Let's begin with an arginine. It sits on a strand of our target, a DUF3622 domain-containing protein from Gammaproteobacteria, and offers a binder three things: a positive charge, a long side chain to lean against, and an accessible backbone.

Here is the target: MAKFDYRIVEKRNAWAAEITRQVTSRRTVVSKRQLGFESEAEAVEWAQKELVEFAKTQAVRNDRKSEQRTEKEEMIARKKEKSAAQKAEYEAARDAANDEDEYDYDEE

And here is our starting minibinder, 86 residues long: SESDEYLEDLAEQIEEVLDLLRESMRDARRKGDKKKMRKLRKLRRMFLRAKRAVRRQKLVSKKIYQEYQNKLEDLIFDTADVIAAN

This is the structural model for those sequences.
Amino acid sequence: MAKFDYRIVEKRNAWAAEITRQVTSRRTVVSKRQLGFESEAEAVEWAQKELVEFAKTQAVRNDRKSEQRTEKEEMIARKKEKSAAQKAEYEAARDAANDEDEYDYDEE
Amino acid sequence: SESDEYLEDLAEQIEEVLDLLRESMRDARRKGDKKKMRKLRKLRRMFLRAKRAVRRQKLVSKKIYQEYQNKLEDLIFDTADVIAAN
Repeated sequence: MAKFDYRIVEKRNAWAAEITRQVTSRRTVVSKRQLGFESEAEAVEWAQKELVEFAKTQAVRNDRKSEQRTEKEEMIARKKEKSAAQKAEYEAARDAANDEDEYDYDEE
Repeated sequence: SESDEYLEDLAEQIEEVLDLLRESMRDARRKGDKKKMRKLRKLRRMFLRAKRAVRRQKLVSKKIYQEYQNKLEDLIFDTADVIAAN
């Protein structure tokens, strides 16, 4: 599944926690890192709490992006409709201006 | 020093993401996915800017380090989402 995990790393006489995400079948990325925990237990506590929050954050971000995409699609559709209406008005004005010339065209 | 460790950690994390972006851009180019490539190029520019900002810092407190981590978190979320899309 999707997929945040954590790992604990000892660095320079202190503990670091990393929140990781699997991005492809072969690749993970460190999504967040925190240095300077005095103990492994503190690092683990932070990581477990943060991991829960990352799953929530991903869901919220996905919902917000979906809403933004829908709003953008609606905006693009309205712009297309407005542009199509403007094009239709231009073509109608052009066609009206050309009606006299169409008599000559139709003699053949 | 503690500040140096924070700066080194931030630079390392940024470079790890730049490596991931490089690989993903190579893959997107191979597949001819121009839309994904455009998104990846934008993200790459943002991480390069972040790298330069970190390199200009002389001293970074734990608070400033956490602020950088929070900004990177958002960018990495976006990056991971773009890479995973397909």

Every structure and outcome here is a computed prediction, untested by experiment.

That arginine is the target's R33. The binder's first and third helices both meet its strand, and the third also reaches a target helix carrying F54, R61 and K65. Edited residues always belong to the binder, and the partners they touch belong to the target.

## Step 1: Q13M + L20T

On the first helix, Q13 hydrogen-bonds to the backbone of the target's V30, while L20 rests against R27 and V29. In this model, the pair appears to improve binding, so it becomes the running best. M13 lies against R33, T20 only grazes its partners, and the binder's E12 gains a salt bridge to R33. Gains around that arginine may outweigh the lost leucine packing.

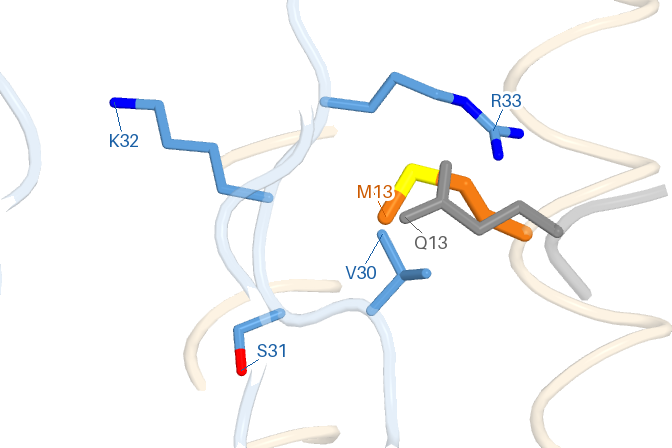
Q13M beside target V30 and R33, with the old side chain gray, the new one orange and target residues blue. These views use one predicted model apiece and draw its polar contacts as dashes; the discussion ignores those that don't recur across predictions.

## Step 2: E8Y + F77D

E8 pairs with the target's R12, and F77, on the third helix, sits against F54 and R61. As a result of these edits, predicted affinity decreases. Y8 finds no steady partner, while D77 forms salt bridges with R21 and K65 and touches Q58. Those charge pairs probably cannot repay the loss of both the ring and the R12 bridge.

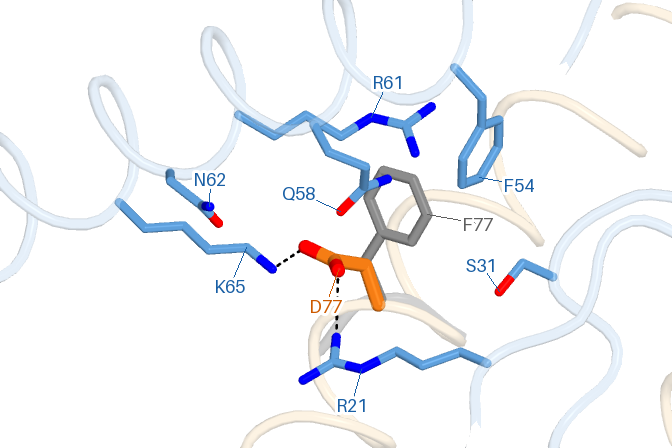
F77D among target R21, F54, Q58, R61 and K65.

## Step 3: M13F + T20S + Q69E

M13 leans on the target's R33, T20 brushes R27 and V29, and Q69 hydrogen-bonds to R33's backbone. Note that modelled binding goes down sharply. F13 spreads over V30, K32 and R33, but S20 and E69 hardly reach the target, and the binder's E12 loses its bridge. One plausible cause is that glutamate, unlike glutamine, cannot donate a side-chain hydrogen bond.

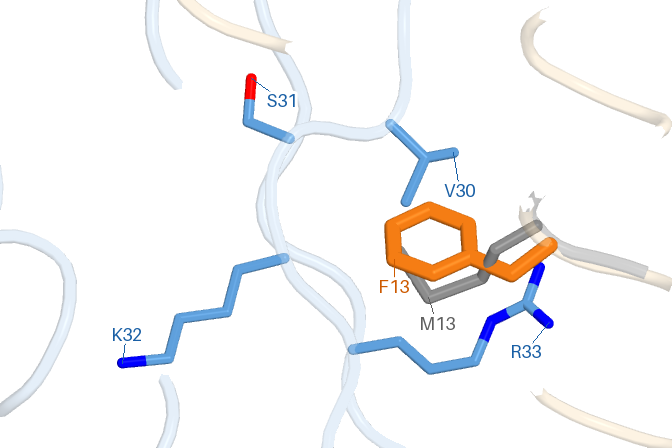
M13F beside target V30 through R33.

## Step 4: E23D + F77Q + I83F

E23 lies along the target's R27 in a salt bridge, F77 meets F54 and R61, and I83 touches V23. Predicted affinity afterward stands below that of the running best. D23 keeps the bridge without the packing, F83 adds V29, and Q77 keeps its neighbours while hydrogen-bonding to R21 and S31. Perhaps an amide replaces a ring poorly, though the contacts give no clear explanation.

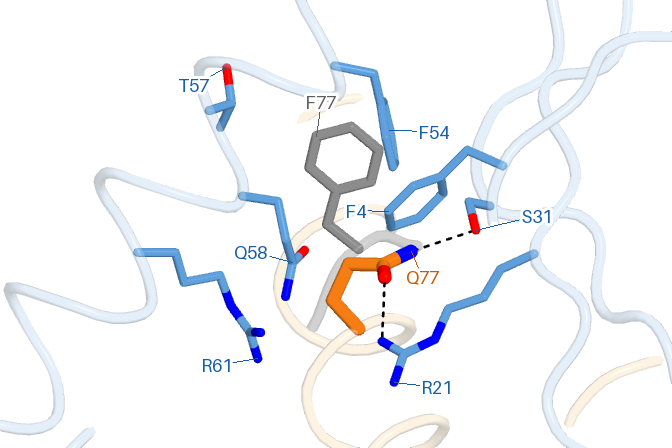
F77Q among target R21, S31, F54 and R61.

## Step 5: E23W + Q69E + F77Y

Again we start from E23 on the target's R27, Q69 on R33's backbone, and F77 on F54 and R61. In this model, the trio appears to leave the binder far worse at binding. No reliable bound arrangement emerges, so we have no contacts to read. Removing a salt bridge and a hydrogen-bond donor together may be too costly.

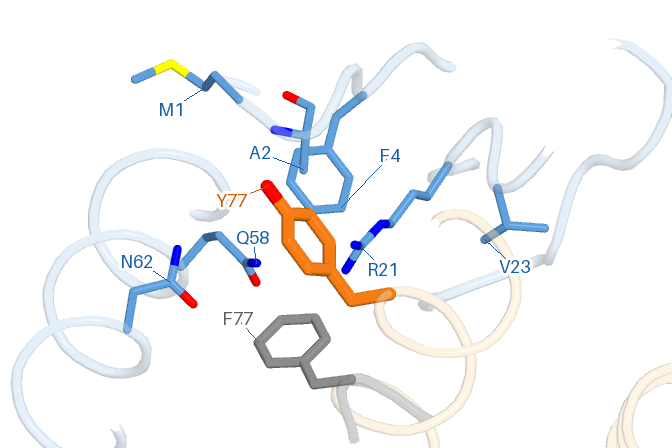
F77Y laid onto the earlier pose, near target F4, R21 and Q58.

## Step 6: D9S + T20L + D74Q

D9 pairs with the target's R33 and touches L35, T20 skims R27 and V29, and D74 bridges to R61. With these edits, predicted affinity increases, and we carry all three forward. S9 hydrogen-bonds with R33, including through backbone, and keeps L35. Leucine again settles against R27 and V29, while Q74 nearly lets go of R61. Restored packing and the serine's bonds plausibly outweigh the lost charge pairs.

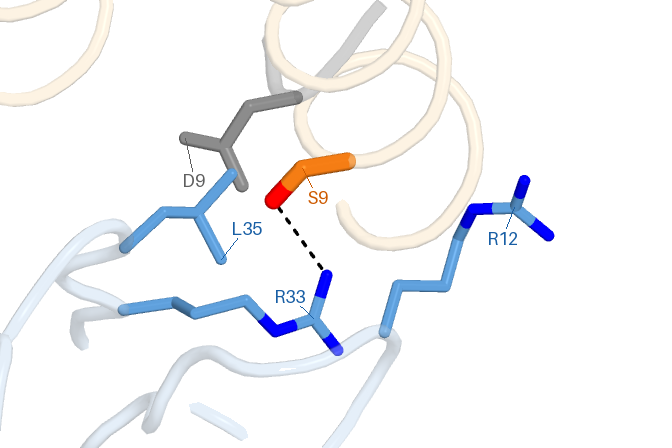
D9S beside target R12, R33 and L35.

## Step 7: E16W + Y65L + Q66N

E16 and Y65 hydrogen-bond to the target's backbone at V30 and R33, and rest on V29 and L35, respectively. Q66 bonds to Q34. Here, computed binding goes down steeply, and the binder cannot be placed with confidence. Leucine lacks tyrosine's hydroxyl and tryptophan is much bulkier than glutamate, so both holds on the backbone may be gone.

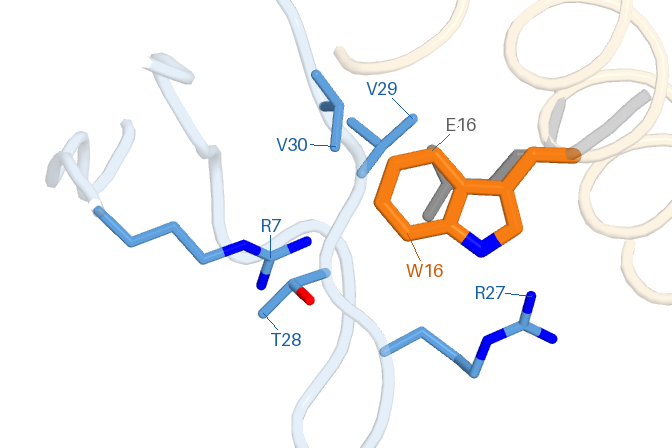
E16W overlaid on the earlier pose, near target R27 through V30.

## Step 8: E12K + E16N

E12 bridges to the target's R33, and one turn along, E16 holds V29 and V30. Expected affinity now stands far below that of the running best. No dependable pose results. Lysine probably repels the arginine, and asparagine may be too short to reach the strand.

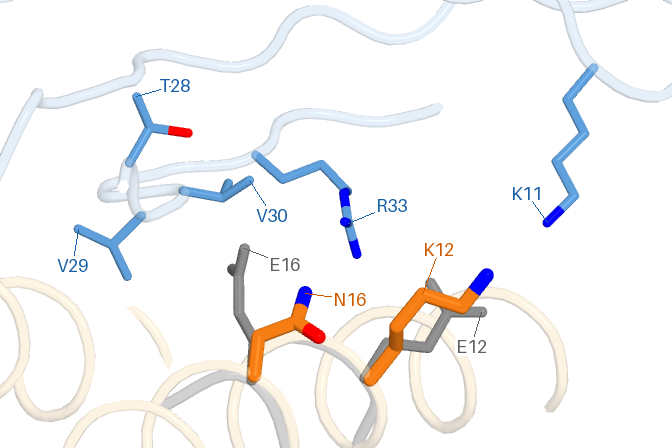
E12K + E16N on the earlier pose, near target K11, V29, V30 and R33.

## Step 9: S9Y + E23Y + D81Y

S9 bonds to the target's R33, E23 pairs with R27, and D81 with R21, R61 and K65. In this model, the three tyrosines appear to weaken binding greatly. The binder's position becomes uncertain. We can suspect crowding at position 9 and the loss of two acids facing a positive surface.

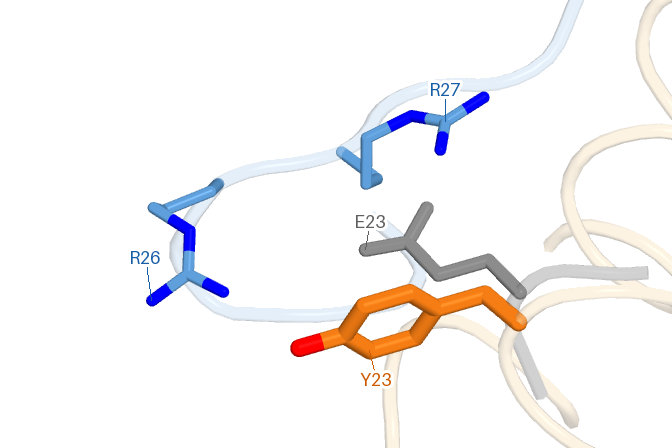
E23Y placed on the earlier pose, beside target R26 and R27.

## Step 10: E73T + D78G

On the third helix, E73 pairs with the target's K32 and touches F54, but sits near the like-charged E50. D78 bridges to R61. After these edits, predicted affinity roughly holds, and the running best stays. T73 still touches K32 and F54 and bonds to S31's backbone, while G78 scarcely meets R61. The new bond and reduced repulsion may offset the lost bridges.

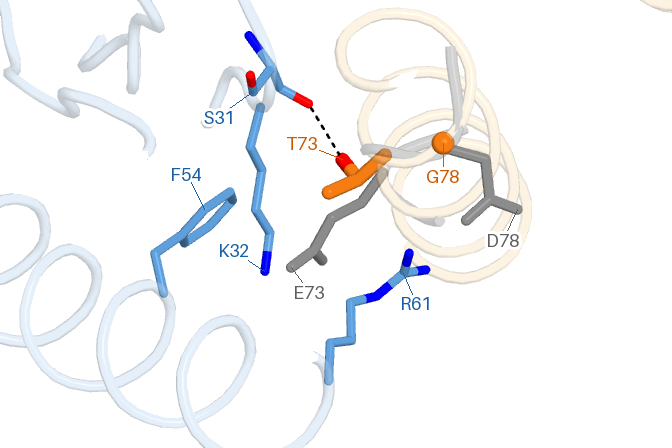
E73T + D78G with target S31, K32, F54 and R61.

## Step 11: Q66E + A80V + D81E

Q66 bonds to the target's Q34, A80 nestles against R21 and V23, and D81 pairs with R21, R61 and K65. Notice that modelled binding goes down. E66 and V80 keep their partners, but the binder shifts, E81 reaches only R21, and F77 loses the target's F4 and T57. Extra bulk at 80 and 81 may nudge the helix out of place.

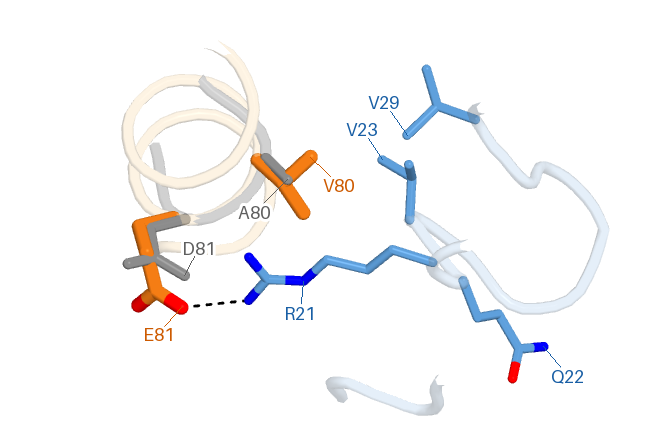
A80V + D81E near target R21 and V23, with the old binder laid onto the new pose.

## Step 12: M13Q + M46K + Q66E

M13 covers the target's V30, K32 and R33. M46, on the second helix, has no lasting partner, and Q66 bonds to Q34. Predicted affinity after these edits stands above that of the running best, so we keep them. Q13 regains its bond to V30's backbone while lying against V30 and R33, E66 keeps Q34, and K46 stays unengaged. Glutamine may help by combining packing with a hydrogen bond. But the reverse edit was part of step 1's gain, so context or the accompanying edits probably matter.

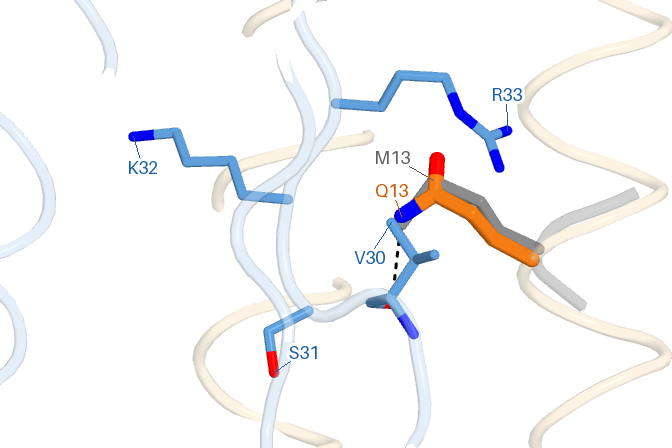
M13Q alongside target V30 through R33.

## Step 13: F77Q + D78W + D81Y

F77 is now surrounded by the target's F4, R21, F54, T57, Q58 and R61. D78 pairs with R61, and D81 with R61 and K65. In this model, the edits appear to leave a much weaker binder, with no convincing placement. Losing the enclosed ring and both neighbouring acids likely undoes this patch.

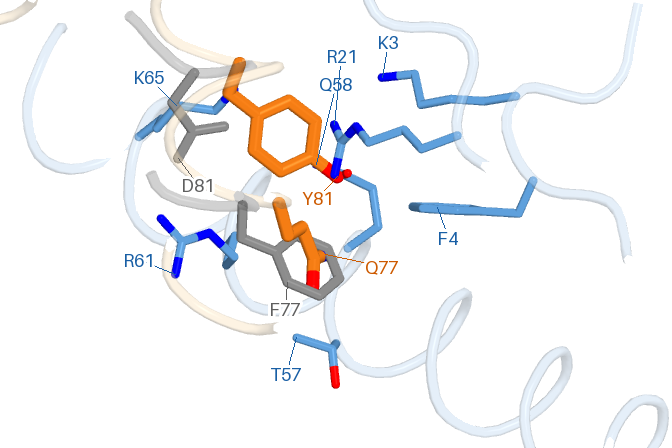
F77Q + D81Y on the earlier pose, near target F4, R21, R61 and K65.

## Step 14: K62G + Y65M

K62 only brushes the target's Q34, whereas Y65 bonds to R33's backbone and presses against R33 and L35. As a result of this pair, computed affinity decreases steeply. Neither new residue keeps steady contact, and the binder's E66 loses Q34 while its Q13 and Q69 stop leaning on R33. Losing the tyrosine is the likelier cause, although glycine could also loosen the helix.

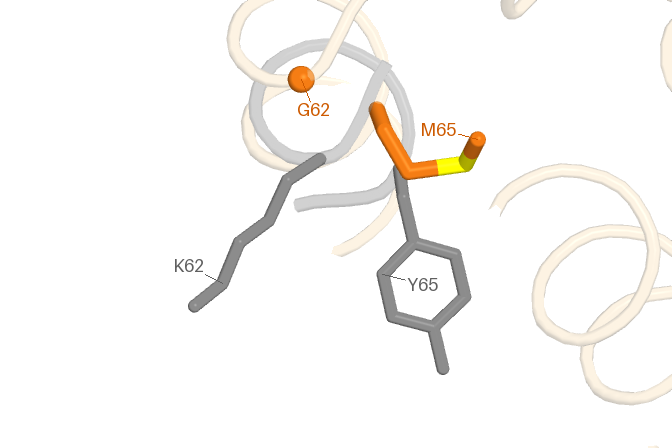
K62G + Y65M, with the old binder laid onto the new pose and no target residue near enough to draw.

## Step 15: E8F + E16Y + A80K

E8 grazes the target's R12, E16 holds V29 and V30's backbone, and A80 sits against R21. This time, predicted binding goes down a long way, and no trustworthy complex emerges. Lysine would put a long, positive side chain beside an arginine, and tyrosine may fit poorly against the strand.

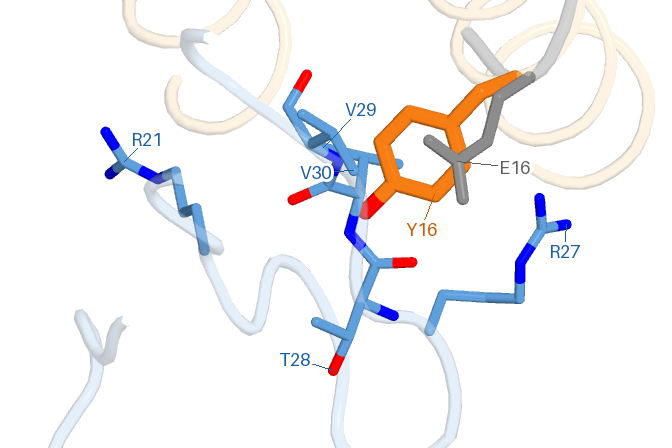
E16Y superimposed on the earlier pose, near target R27 through V30.

## Step 16: E12M + Q13A

E12 pairs with the target's R33, while Q13 touches R33 and bonds to V30's backbone. Expected affinity afterward stands below that of the running best. M12 rests on R33 without a charge to offer, and A13 hardly reaches it. The binder's E16 picks up a bridge to R33, apparently too little to compensate.

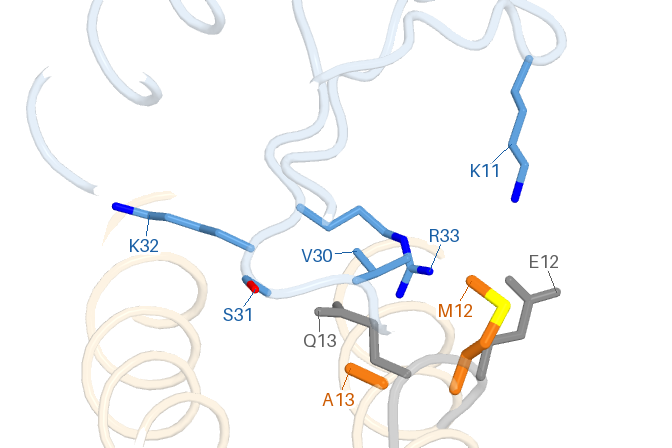
E12M + Q13A beside target K11, V30 and R33.

## What the predictions favor

The best design overall comes from step 12, and it is predicted to bind far better than the start. Positions 13 and 20 have returned to their original residues, so the net change is D9S + M46K + Q66E + D74Q.

Here is its sequence: SESDEYLESLAEQIEEVLDLLRESMRDARRKGDKKKMRKLRKLRRKFLRAKRAVRRQKLVSKKIYEEYQNKLEQLIFDTADVIAAN

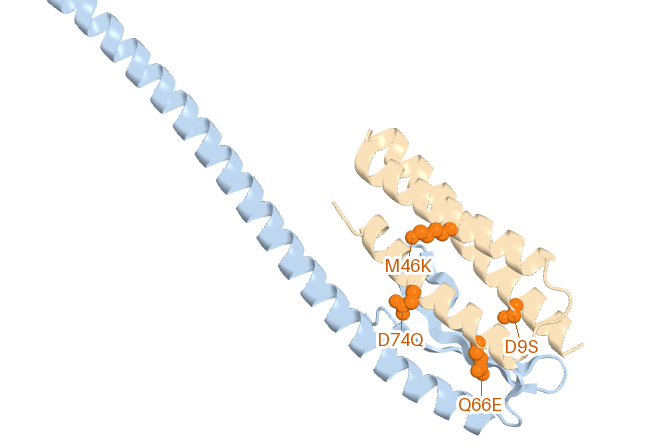
The final complex, with the target pale blue, the binder pale orange and side chains that differ from the start as orange spheres.

So what does this target want? Every step combines edits, so our lessons about single positions are inferences. Along the target's strand from V29 to L35, the predictions favor side chains that hydrogen-bond to backbone while packing: the binder's E16, Y65 and Q69, and also Q13, where methionine is tolerated. A small polar residue at 9 and an acid at 12 suit the target's R33, while leucine at 20 and glutamate at 23 suit its R27.

Further along the third helix, they favor phenylalanine at 77, a small residue at 80, and aspartate at 81 facing the target's R61 and K65. The binder's acids at 73, 74 and 78 look more negotiable.

They discourage aromatics at 9, 13, 16, 23 and 81, positive charges at 12 and 80, and giving up the tyrosine at 65 or the phenylalanine at 77, even when a replacement offers new polar contacts.